# Antibody variants against the UPF0225 protein DZG00_07245

The target was the UPF0225 protein DZG00_07245 from Actinomycetes: MTRLTPAAPWSTPDDDAWCPCTSGDPYGACCGPLHRGDARAPTAERLMRSRFAAYSRGDAAYLARSWHPSTRPEEIELDASVRWFRLTIHRTSLGGLDDATGVVDFEAAFRQGGERGSQREASRFVRHAGSWTYLDAL

The starting antibody Fv, numbered sequentially along each chain, was: VH: QVQLVQSGAEVKKPGASVKVSCKAFGYTFTSHYIHWVRQAPGQGLEWVGWINPKHGVTNYAQKFQGRVTMTRDTSISTAYMELSRLRSDDTAVYYCARNYFGSVAFDIWGQGTMVTVSS VL: DIQMTQSPSSVSASVGDRVTIACRASESVGIYLNWYQQRPGKAPQLLIYAIDFLQSGVPSRFSGSGSGTDFTLTINSLQPEDFATYYCQQDYKTSATFGGGTKLEIK

Backbone model:
């Protein structure tokens, strides 16, 4: 009987590397603890950054556990040919330390097949069992 | 206009210290790291270290550990690099630069400060 | 530390030529590879970031390519103002490192 396991991340940054979430902080002081489960994201924005970094790393398991159960797909497909290289947070609405919901309006820049592009999205985030989770796109 | 403006040239004797300033204009000073990079006459670029102006946390190249101190004053949007126990091979132009979020490239550089160490 | 090796250390070329400059990292830096142009007596200026993204205001005759450890800067149709020294730089680690530079001289 073949067991399906989540694919391992394509890469794991060193803690003294710059964080792939493009915050300008080292990975070990930014998304690393979140990806390892050593800490929880304190805000919707921090969760968004951690998920962008997870897409860059091919970390499907982190994407799954940071996804609200009501909207999480059965299978998360990650496209290794897409290189995410910049996350710009344009606005946030709520999503703070004491909020239960939040919206993050962002732009994610990528490169694929020699071409560059970007994706603009406003995403909803909600707390589930005390932790921020990604809900859906508006 | 985003820019970094550095203090003027310095002439020092071996064993002295020098403190170079780097004043930021046109952006939120605490939103970007400040790096210091030096260039000896006729030579390439050499990274010295960085400071996060928001918290004051620093990281120095091993070669300069124990001789360099980087500080900042957020009230005047200014970063400082102090290099002690100067030697003749510390003669260089010292640049400050900020890293660009995203790819962490140095998108804005100061004009440079020539530090000459001679006996 | 990640070491960056540039070649050649200098090149002479004529206006209109195509010039390539190589950069090799001692370990993978992913996409975290930048190029700077330094004109004599001036501070370096960001030319290309993330391997192949041109900084605002940089002419399209400049391009970058490569992956992992091996990278190339290409100047198509060299212009007189391109006389400068070019540096590659990794920013994968928070401790940045630069290549030794390539001086471009016009014949």
């Amino acid at each position: 009987m073949t067991r399906l396991t989540p694919a391992a991340p394509w890469s794991t940054p060193d803690d003294d590397a710059w964080c792939p979430c493009t915050s300008g902080d080292p990975y070990g002081a930014c998304c690393g603890p979140l990806h390892r489960g050593d800490a929880r994201a304190p805000t919707a924005e921090r969760l968004m950054r951690s998920r962008f970094a997870a897409y860059s790393r091919g970390d499907a398991a982190y994407l799954a556990r940071s996804w609200h159960p009501s909207t999480r797909p059965e299978e998360i497909e990650l496209d290794a040919s897409v290189r995410w290289f910049r996350l710009t947070i344009h606005r946030t609405s709520l999503g703070g330390l004491d909020d239960a919901t939040g919206v993050v309006d962002f732009e994610a820049a990528f490169r694929q097949g020699g071409e560059r592009g970007s994706q603009r999205e406003a995403s909803r985030f909600v707390r589930h069992a005390g932790s921020w989770t990604y809900l859906d796109a508006l | 206009q985003v820019q970094l403006v550095q203090s003027g040239a310095e002439v020092k004797k071996p064993g002295a210290s020098v403190k170079v300033s780097c004043k930021a204009f046109g952006y939120t000073f605490t939103s970007h790291y400040i790096h210091w990079v030096r260039q000896a006459p006729g030579q390439g670029l050499e990274w010295v270290g960085w400071i996060n102006p928001k918290h004051g946390v620093t990281n120095y190249a091993q070669k300069f550990q124990g001789r360099v101190t980087m500080t900042r004053d957020t009230s005047i949007s200014t970063a400082y690099m102090e290099l002690s126990r100067l030697r003749s091979d510390d003669t260089a132009v010292y640049y400050c630069a900020r890293n660009y979020f995203g790819s962490v490239a140095f998108d804005i550089w100061g004009q440079g400060t020539m530090v000459t160490v001679s006996s | 530390d990640i070491q960056m090796t540039q070649s050649p250390s200098s090149v002479s070329a004529s206006v209109g030529d195509r010039v390539t400059i190589a950069c090799r990292a001692s370990e993978s830096v992913g996409i975290y590879l930048n190029w700077y142009q330094q004109r004599p007596g001036k501070a370096p200026q960001l030319l290309i970031y993330a391997i192949d993204f041109l900084q605002s205001g940089v002419p399209s005759r400049f391009s970058g390519s490569g992956s992992g450890t091996d990278f190339t800067l290409t100047i198509n149709s060299l212009q007189p103002e391109d006389f400068a020294t070019y540096y590659c730089q990794q920013d994968y680690k928070t401790s940045a490192t630069f290549g030794g530079g390539t001086k471009l001289e016009i014949k």

Every verdict on binding came from a prediction of the interface, and the structures too were computed rather than measured.

1. Light Tyr92→Phe was predicted to be strongly deleterious. In the starting design, which served as the first parent, this CDR-L3 tyrosine hydrogen-bonded to target Asp14, rested against target Ala17 and paired its backbone with that of target Trp18. Phenylalanine lacks only the hydroxyl, which suggests that polar bonding mattered here, but the variant gave no reliable model in which to check.

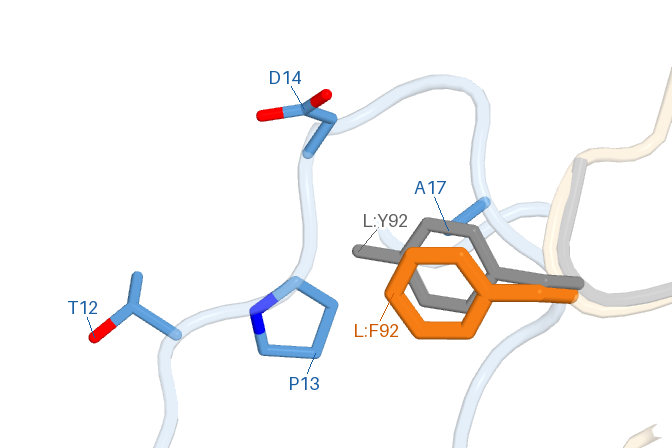
Light Tyr92→Phe, with the old side chain in gray, the new one in orange, and target Thr12, Pro13, Asp14 and Ala17 in blue. The close-ups each come from a single predicted structure, whose polar contacts are dashed; some don't hold up in repeat predictions, and the text doesn't count them.

2. Light Phe53→Ile was predicted to be neutral, and the parent was kept. The CDR-L2 phenylalanine lay against target Phe85, Arg111 and Arg116. Isoleucine lost touch with Arg111 but held the others, so an aromatic ring appeared dispensable.

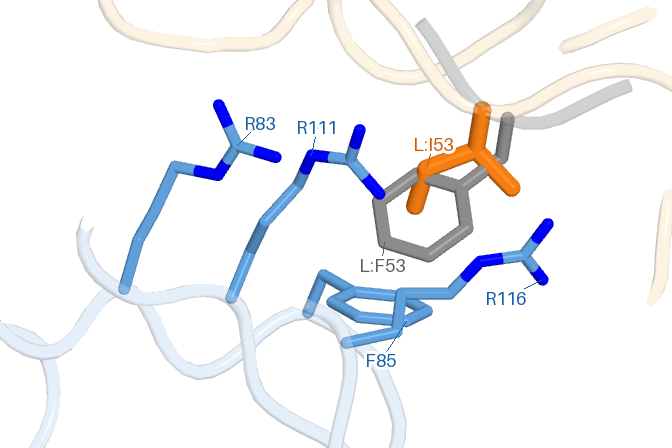
Light Phe53→Ile beside target Arg83, Phe85, Arg111 and Arg116.

3. Heavy Tyr33→Arg together with heavy Gly102→Ala was heavily disfavored by the calculation. In the parent, the CDR-H1 tyrosine touched target Trp18 and Gly24 and hydrogen-bonded to target Asp25, while the CDR-H3 glycine only grazed target Thr22 and Phe85. The variant could not be placed with confidence. Losing the ring or restricting the loop could each have been responsible.

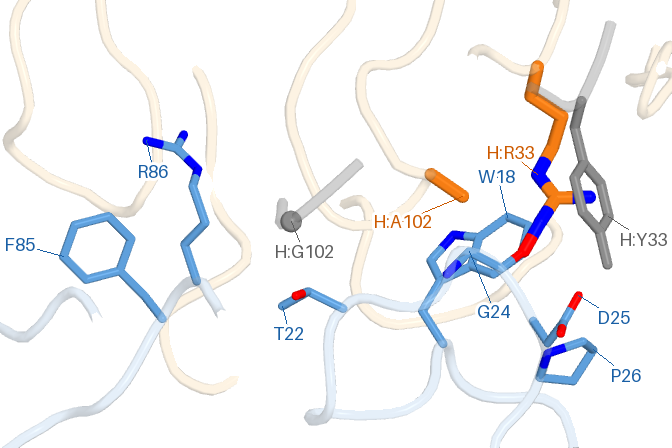
Heavy Tyr33→Arg and Gly102→Ala, with target residues including Trp18, Thr22, Gly24, Asp25 and Phe85.

4. With light Ile31→Asp, the design was predicted to bind more tightly and became the parent. Isoleucine in CDR-L1 had merely leaned on target Arg83. Aspartate formed salt bridges with target Arg83 and Arg111, and the backbone of light Ala50 gained a hydrogen bond to that same Arg111. A negative charge probably suited these arginine-rich strands better than a hydrocarbon did.

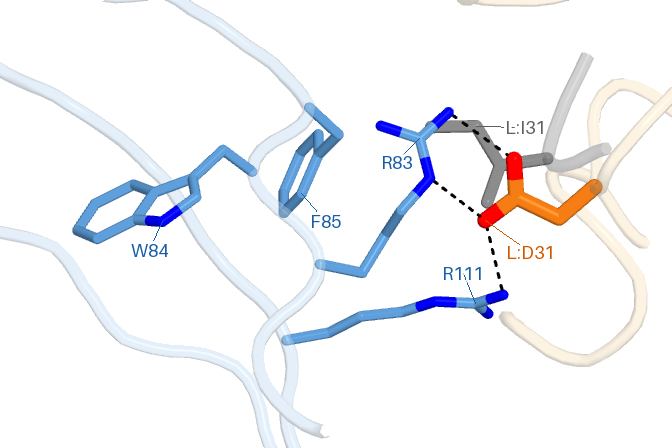
Light Ile31→Asp near target Arg83, Trp84, Phe85 and Arg111.

5. Combining light Phe53→Trp with light Tyr92→Pro was predicted to be highly deleterious. No trustworthy complex emerged to show what became of the phenylalanine's contacts with target Arg111 and Arg116, or the tyrosine's with target Asp14, Ala17 and Trp18. Proline has neither a hydroxyl nor a backbone amide hydrogen, making it a plausible cause, although the bulkier tryptophan may have contributed.

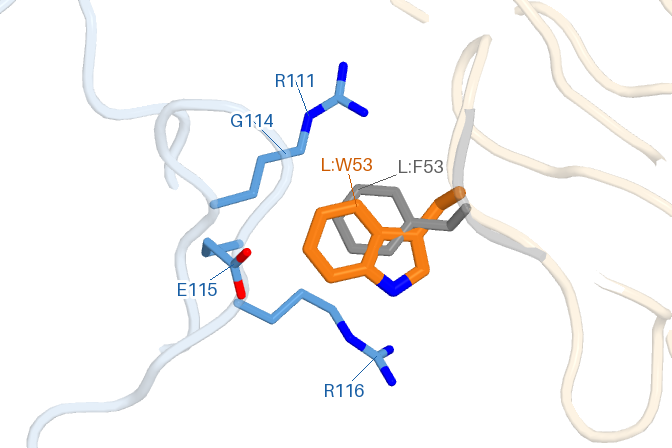
Light Phe53→Trp laid onto the parent's pose, with target Arg111, Gly114, Glu115 and Arg116.

6. The calculation strongly disfavored light Tyr92→Trp. Like phenylalanine at this site, tryptophan left the binding geometry unresolved. Being aromatic was apparently not enough, perhaps because the larger ring could not reproduce the tyrosine's hydrogen bonds to target Asp14 or its fit against target Ala17.

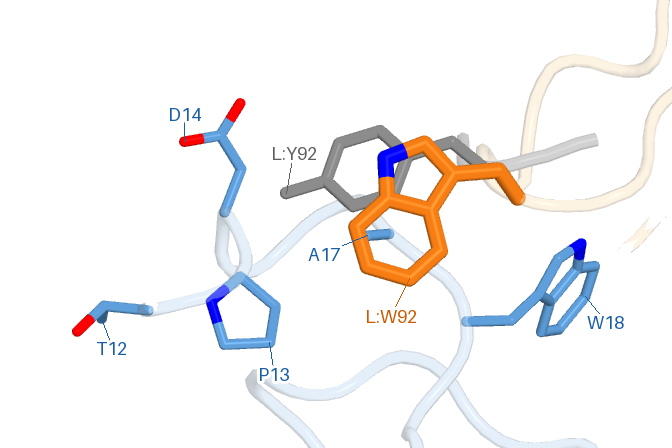
Light Tyr92→Trp alongside target Thr12, Pro13, Asp14, Ala17 and Trp18.

7. Heavy Tyr100→Glu left predicted binding about the same and was not carried forward. The CDR-H3 tyrosine had packed against target Arg86, and glutamate formed a salt bridge with it instead. The new attraction may have just offset the lost packing and the cost of drawing charges out of water.

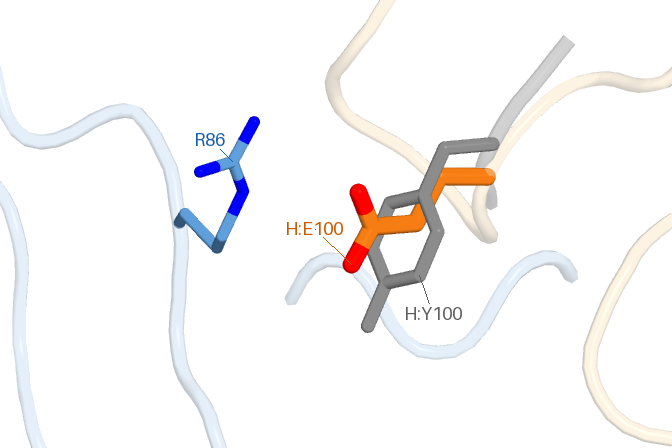
Heavy Tyr100→Glu next to target Arg86.

8. A design carrying light Tyr92→Ile and light Lys93→Arg was predicted to bind more weakly. Both positions kept their backbone bonds to target Trp18. However, isoleucine gave up the contacts with target Asp14 and Ala17, and arginine bridged only to target Asp14, where lysine had also reached Asp16. Heavy Tyr33 and Tyr100 also parted from target Gly24 and Arg86, respectively. The loss could not be assigned to either substitution alone.

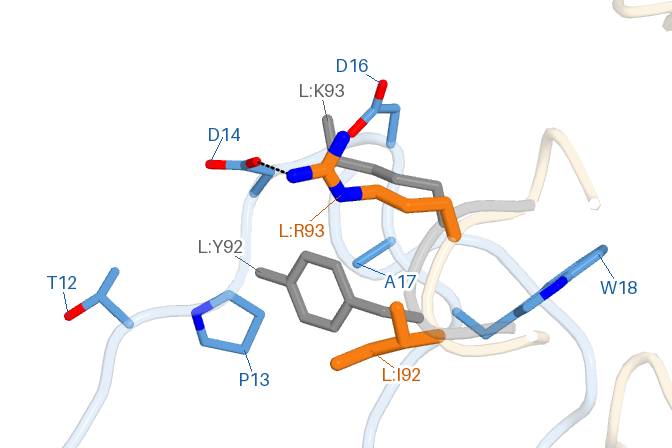
Light Tyr92→Ile and Lys93→Arg, with target residues including Asp14, Asp16, Ala17 and Trp18.

9. Light Thr94→Phe was predicted to be severely deleterious. The threonine had bonded to the backbone of target Asp16 through both its own backbone and its hydroxyl, while nestling against target Trp18 and Pro26. Phenylalanine has no hydroxyl and was probably too large, though the model was too uncertain to show its contacts.

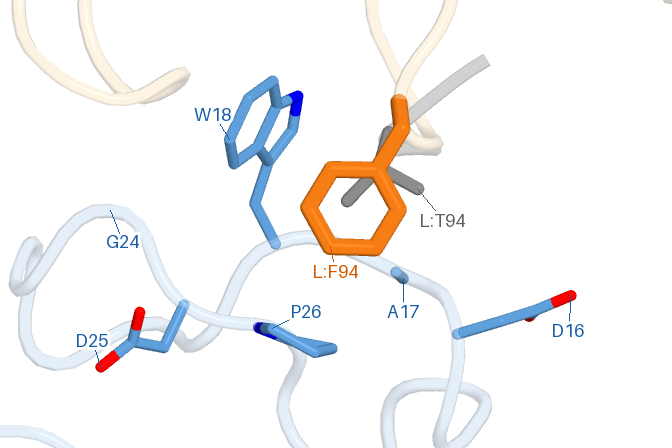
Light Thr94→Phe among target Asp16, Ala17, Trp18, Gly24, Asp25 and Pro26.

10. Light Asp91→Ala was favored by the calculation and joined light Asp31 in the parent. This CDR-L3 position lost its backbone hydrogen bond to target Trp18, which alanine only brushed. Meanwhile, heavy His35 and Asn99 met that tryptophan as heavy Trp50 left it, and heavy Tyr33 shifted from target Gly24 to Pro26. The benefit may have come from this repacking, or from removing a negative charge near an acidic target loop.

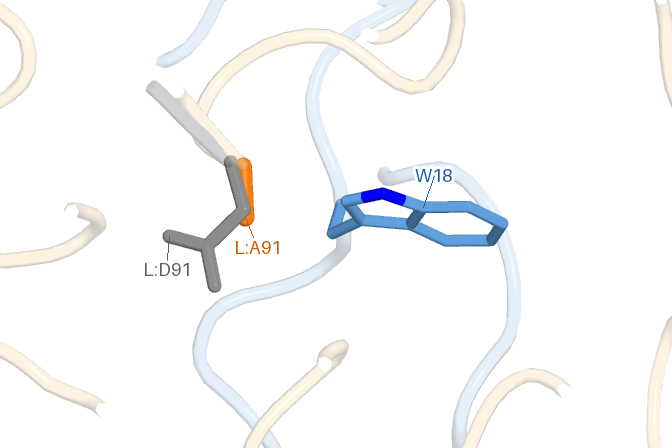
Light Asp91→Ala beside target Trp18.

11. Light Phe53→Glu came out neutral in the prediction, so the parent stood. Packing against target Phe85, Arg111 and Arg116 gave way to salt bridges with target Arg86 and Arg116. As at heavy position 100, exchanging a ring for a complementary charge seemed an even trade.

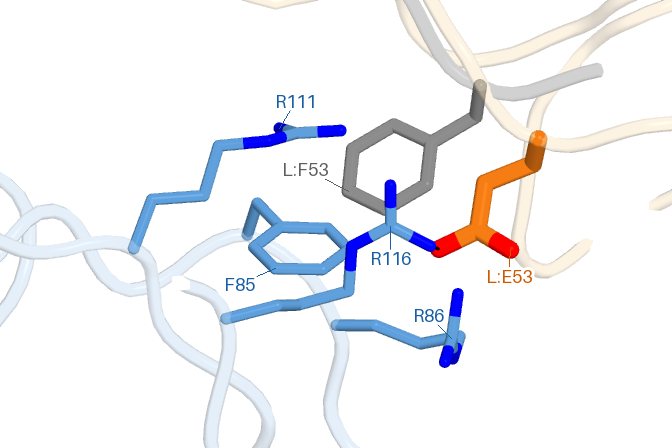
Light Phe53→Glu with target Phe85, Arg86, Arg111 and Arg116.

12. The calculation disfavored light Lys93→Asn. Lysine had formed salt bridges with target Asp14 and Asp16 and a backbone hydrogen bond to target Trp18, whereas asparagine made only glancing contact with the loop. It likely lacked both the reach and the positive charge to engage the aspartates.

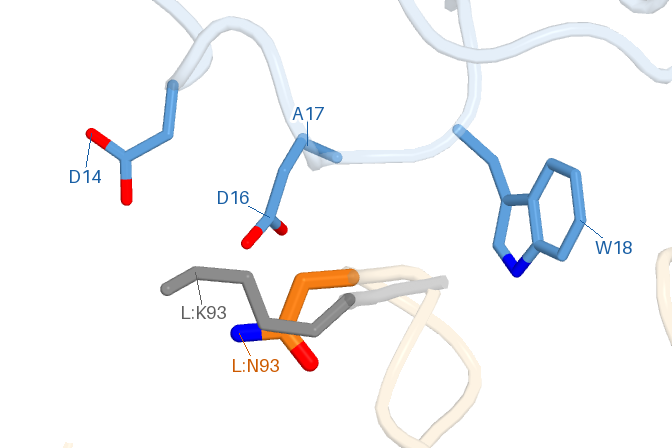
Light Lys93→Asn near target Asp14, Asp16, Ala17 and Trp18.

13. Light Phe53→Ile, now on the parent carrying light Asp31 and Ala91, was predicted to be beneficial and was retained. As in design 2, isoleucine kept target Phe85 and Arg116 and let go of Arg111, so its own contacts did not explain the different outcome. Elsewhere, light Ala50 settled against target Phe85, and heavy His35 left target Trp18. The substitution's value apparently depended on the surrounding sequence.

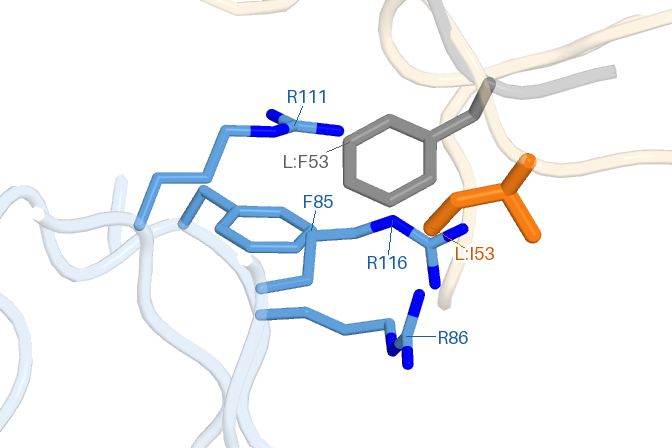
Light Phe53→Ile alongside target Phe85, Arg86, Arg111 and Arg116.

14. Heavy Asn99→Phe with heavy Phe101→Arg was predicted to bind more tightly, and both CDR-H3 substitutions entered the parent. The new phenylalanine met target Trp18 as asparagine had, but offered a larger nonpolar surface. Arginine packed against target Ser23, which the old ring had scarcely reached. Heavy Val104 moved from target Trp18 to Thr22, and light Tyr32 gained packing on target Phe85 and a hydrogen bond to its backbone. Neither substitution was tested alone, so the credit belonged to the pair.

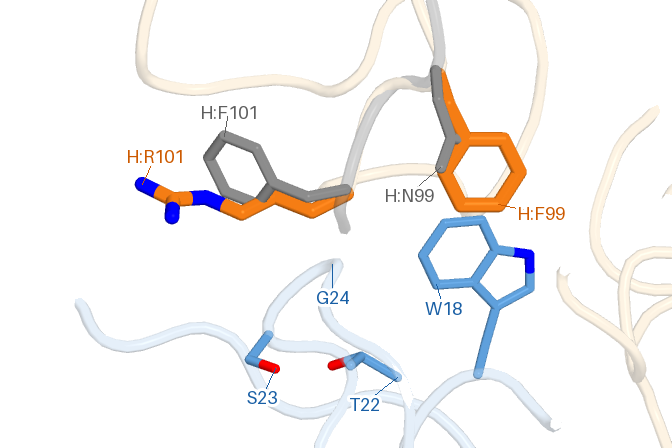
Heavy Asn99→Phe and Phe101→Arg with target Trp18, Thr22, Ser23 and Gly24.

15. Light Asp31→Glu made no appreciable difference to predicted binding, and aspartate stayed. Both acids formed salt bridges with target Arg83 and Arg111 and touched target Phe85, suggesting that charge mattered more here than side-chain length.

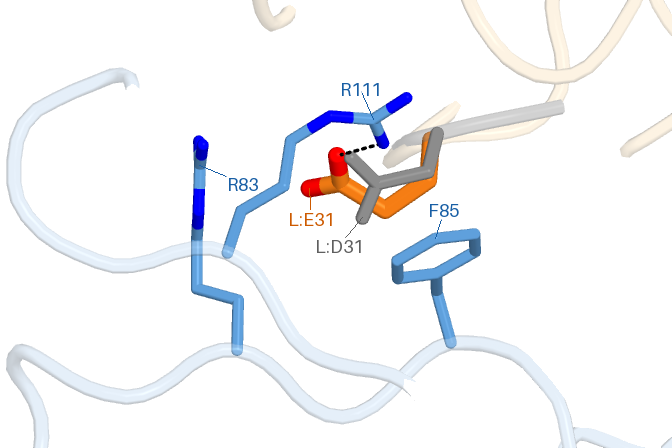
Light Asp31→Glu beside target Arg83, Phe85 and Arg111.

Design 14 was the best overall, combining light Ile31→Asp, Phe53→Ile and Asp91→Ala with heavy Asn99→Phe and Phe101→Arg. Its interface was modelled with confidence, and it was predicted to bind far more tightly than the start. Its sequence was: VH: QVQLVQSGAEVKKPGASVKVSCKAFGYTFTSHYIHWVRQAPGQGLEWVGWINPKHGVTNYAQKFQGRVTMTRDTSISTAYMELSRLRSDDTAVYYCARFYRGSVAFDIWGQGTMVTVSS VL: DIQMTQSPSSVSASVGDRVTIACRASESVGDYLNWYQQRPGKAPQLLIYAIDILQSGVPSRFSGSGSGTDFTLTINSLQPEDFATYYCQQAYKTSATFGGGTKLEIK

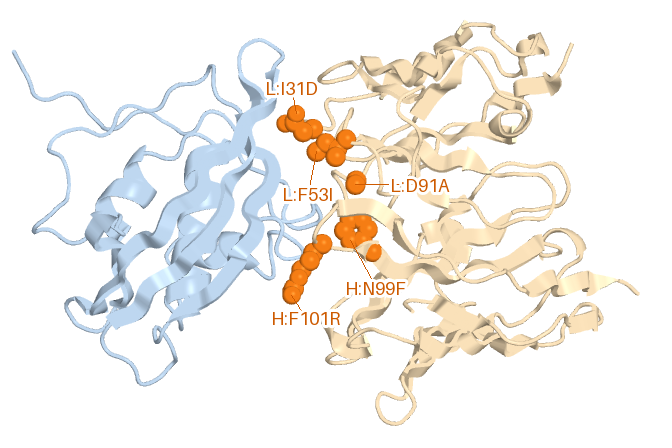
The whole final complex, with the target in pale blue, the binder in pale orange and the side chains that differ from the start as orange spheres.

Along the target's arginine-rich strands, the predictions favored an acid of either length at light 31, with light Asp52 supplying further salt bridges. Light Tyr32, Ala50 and Ile53 packed around target Phe85, although isoleucine's advantage depended on its background. Adding acids at light 53 or heavy 100 brought no predicted gain.

At the target loop spanning Asp14 to Pro26, the predictions favored alanine over aspartate at light 91, followed by tyrosine at 92, a positively charged lysine at 93 and a small, hydroxyl-bearing threonine at 94. On the heavy chain, the preferred design set the aromatic Tyr33 and Phe99 against target Trp18, and Arg101 against target Ser23.

The calculations argued against a bulky ring at light 94, a short neutral residue at light 93, the pairing of heavy Arg33 with Ala102, and every design that replaced light Tyr92. That tyrosine no longer bonded to target Asp14 in the final model, so those hydrogen bonds may be only part of the reason to keep it.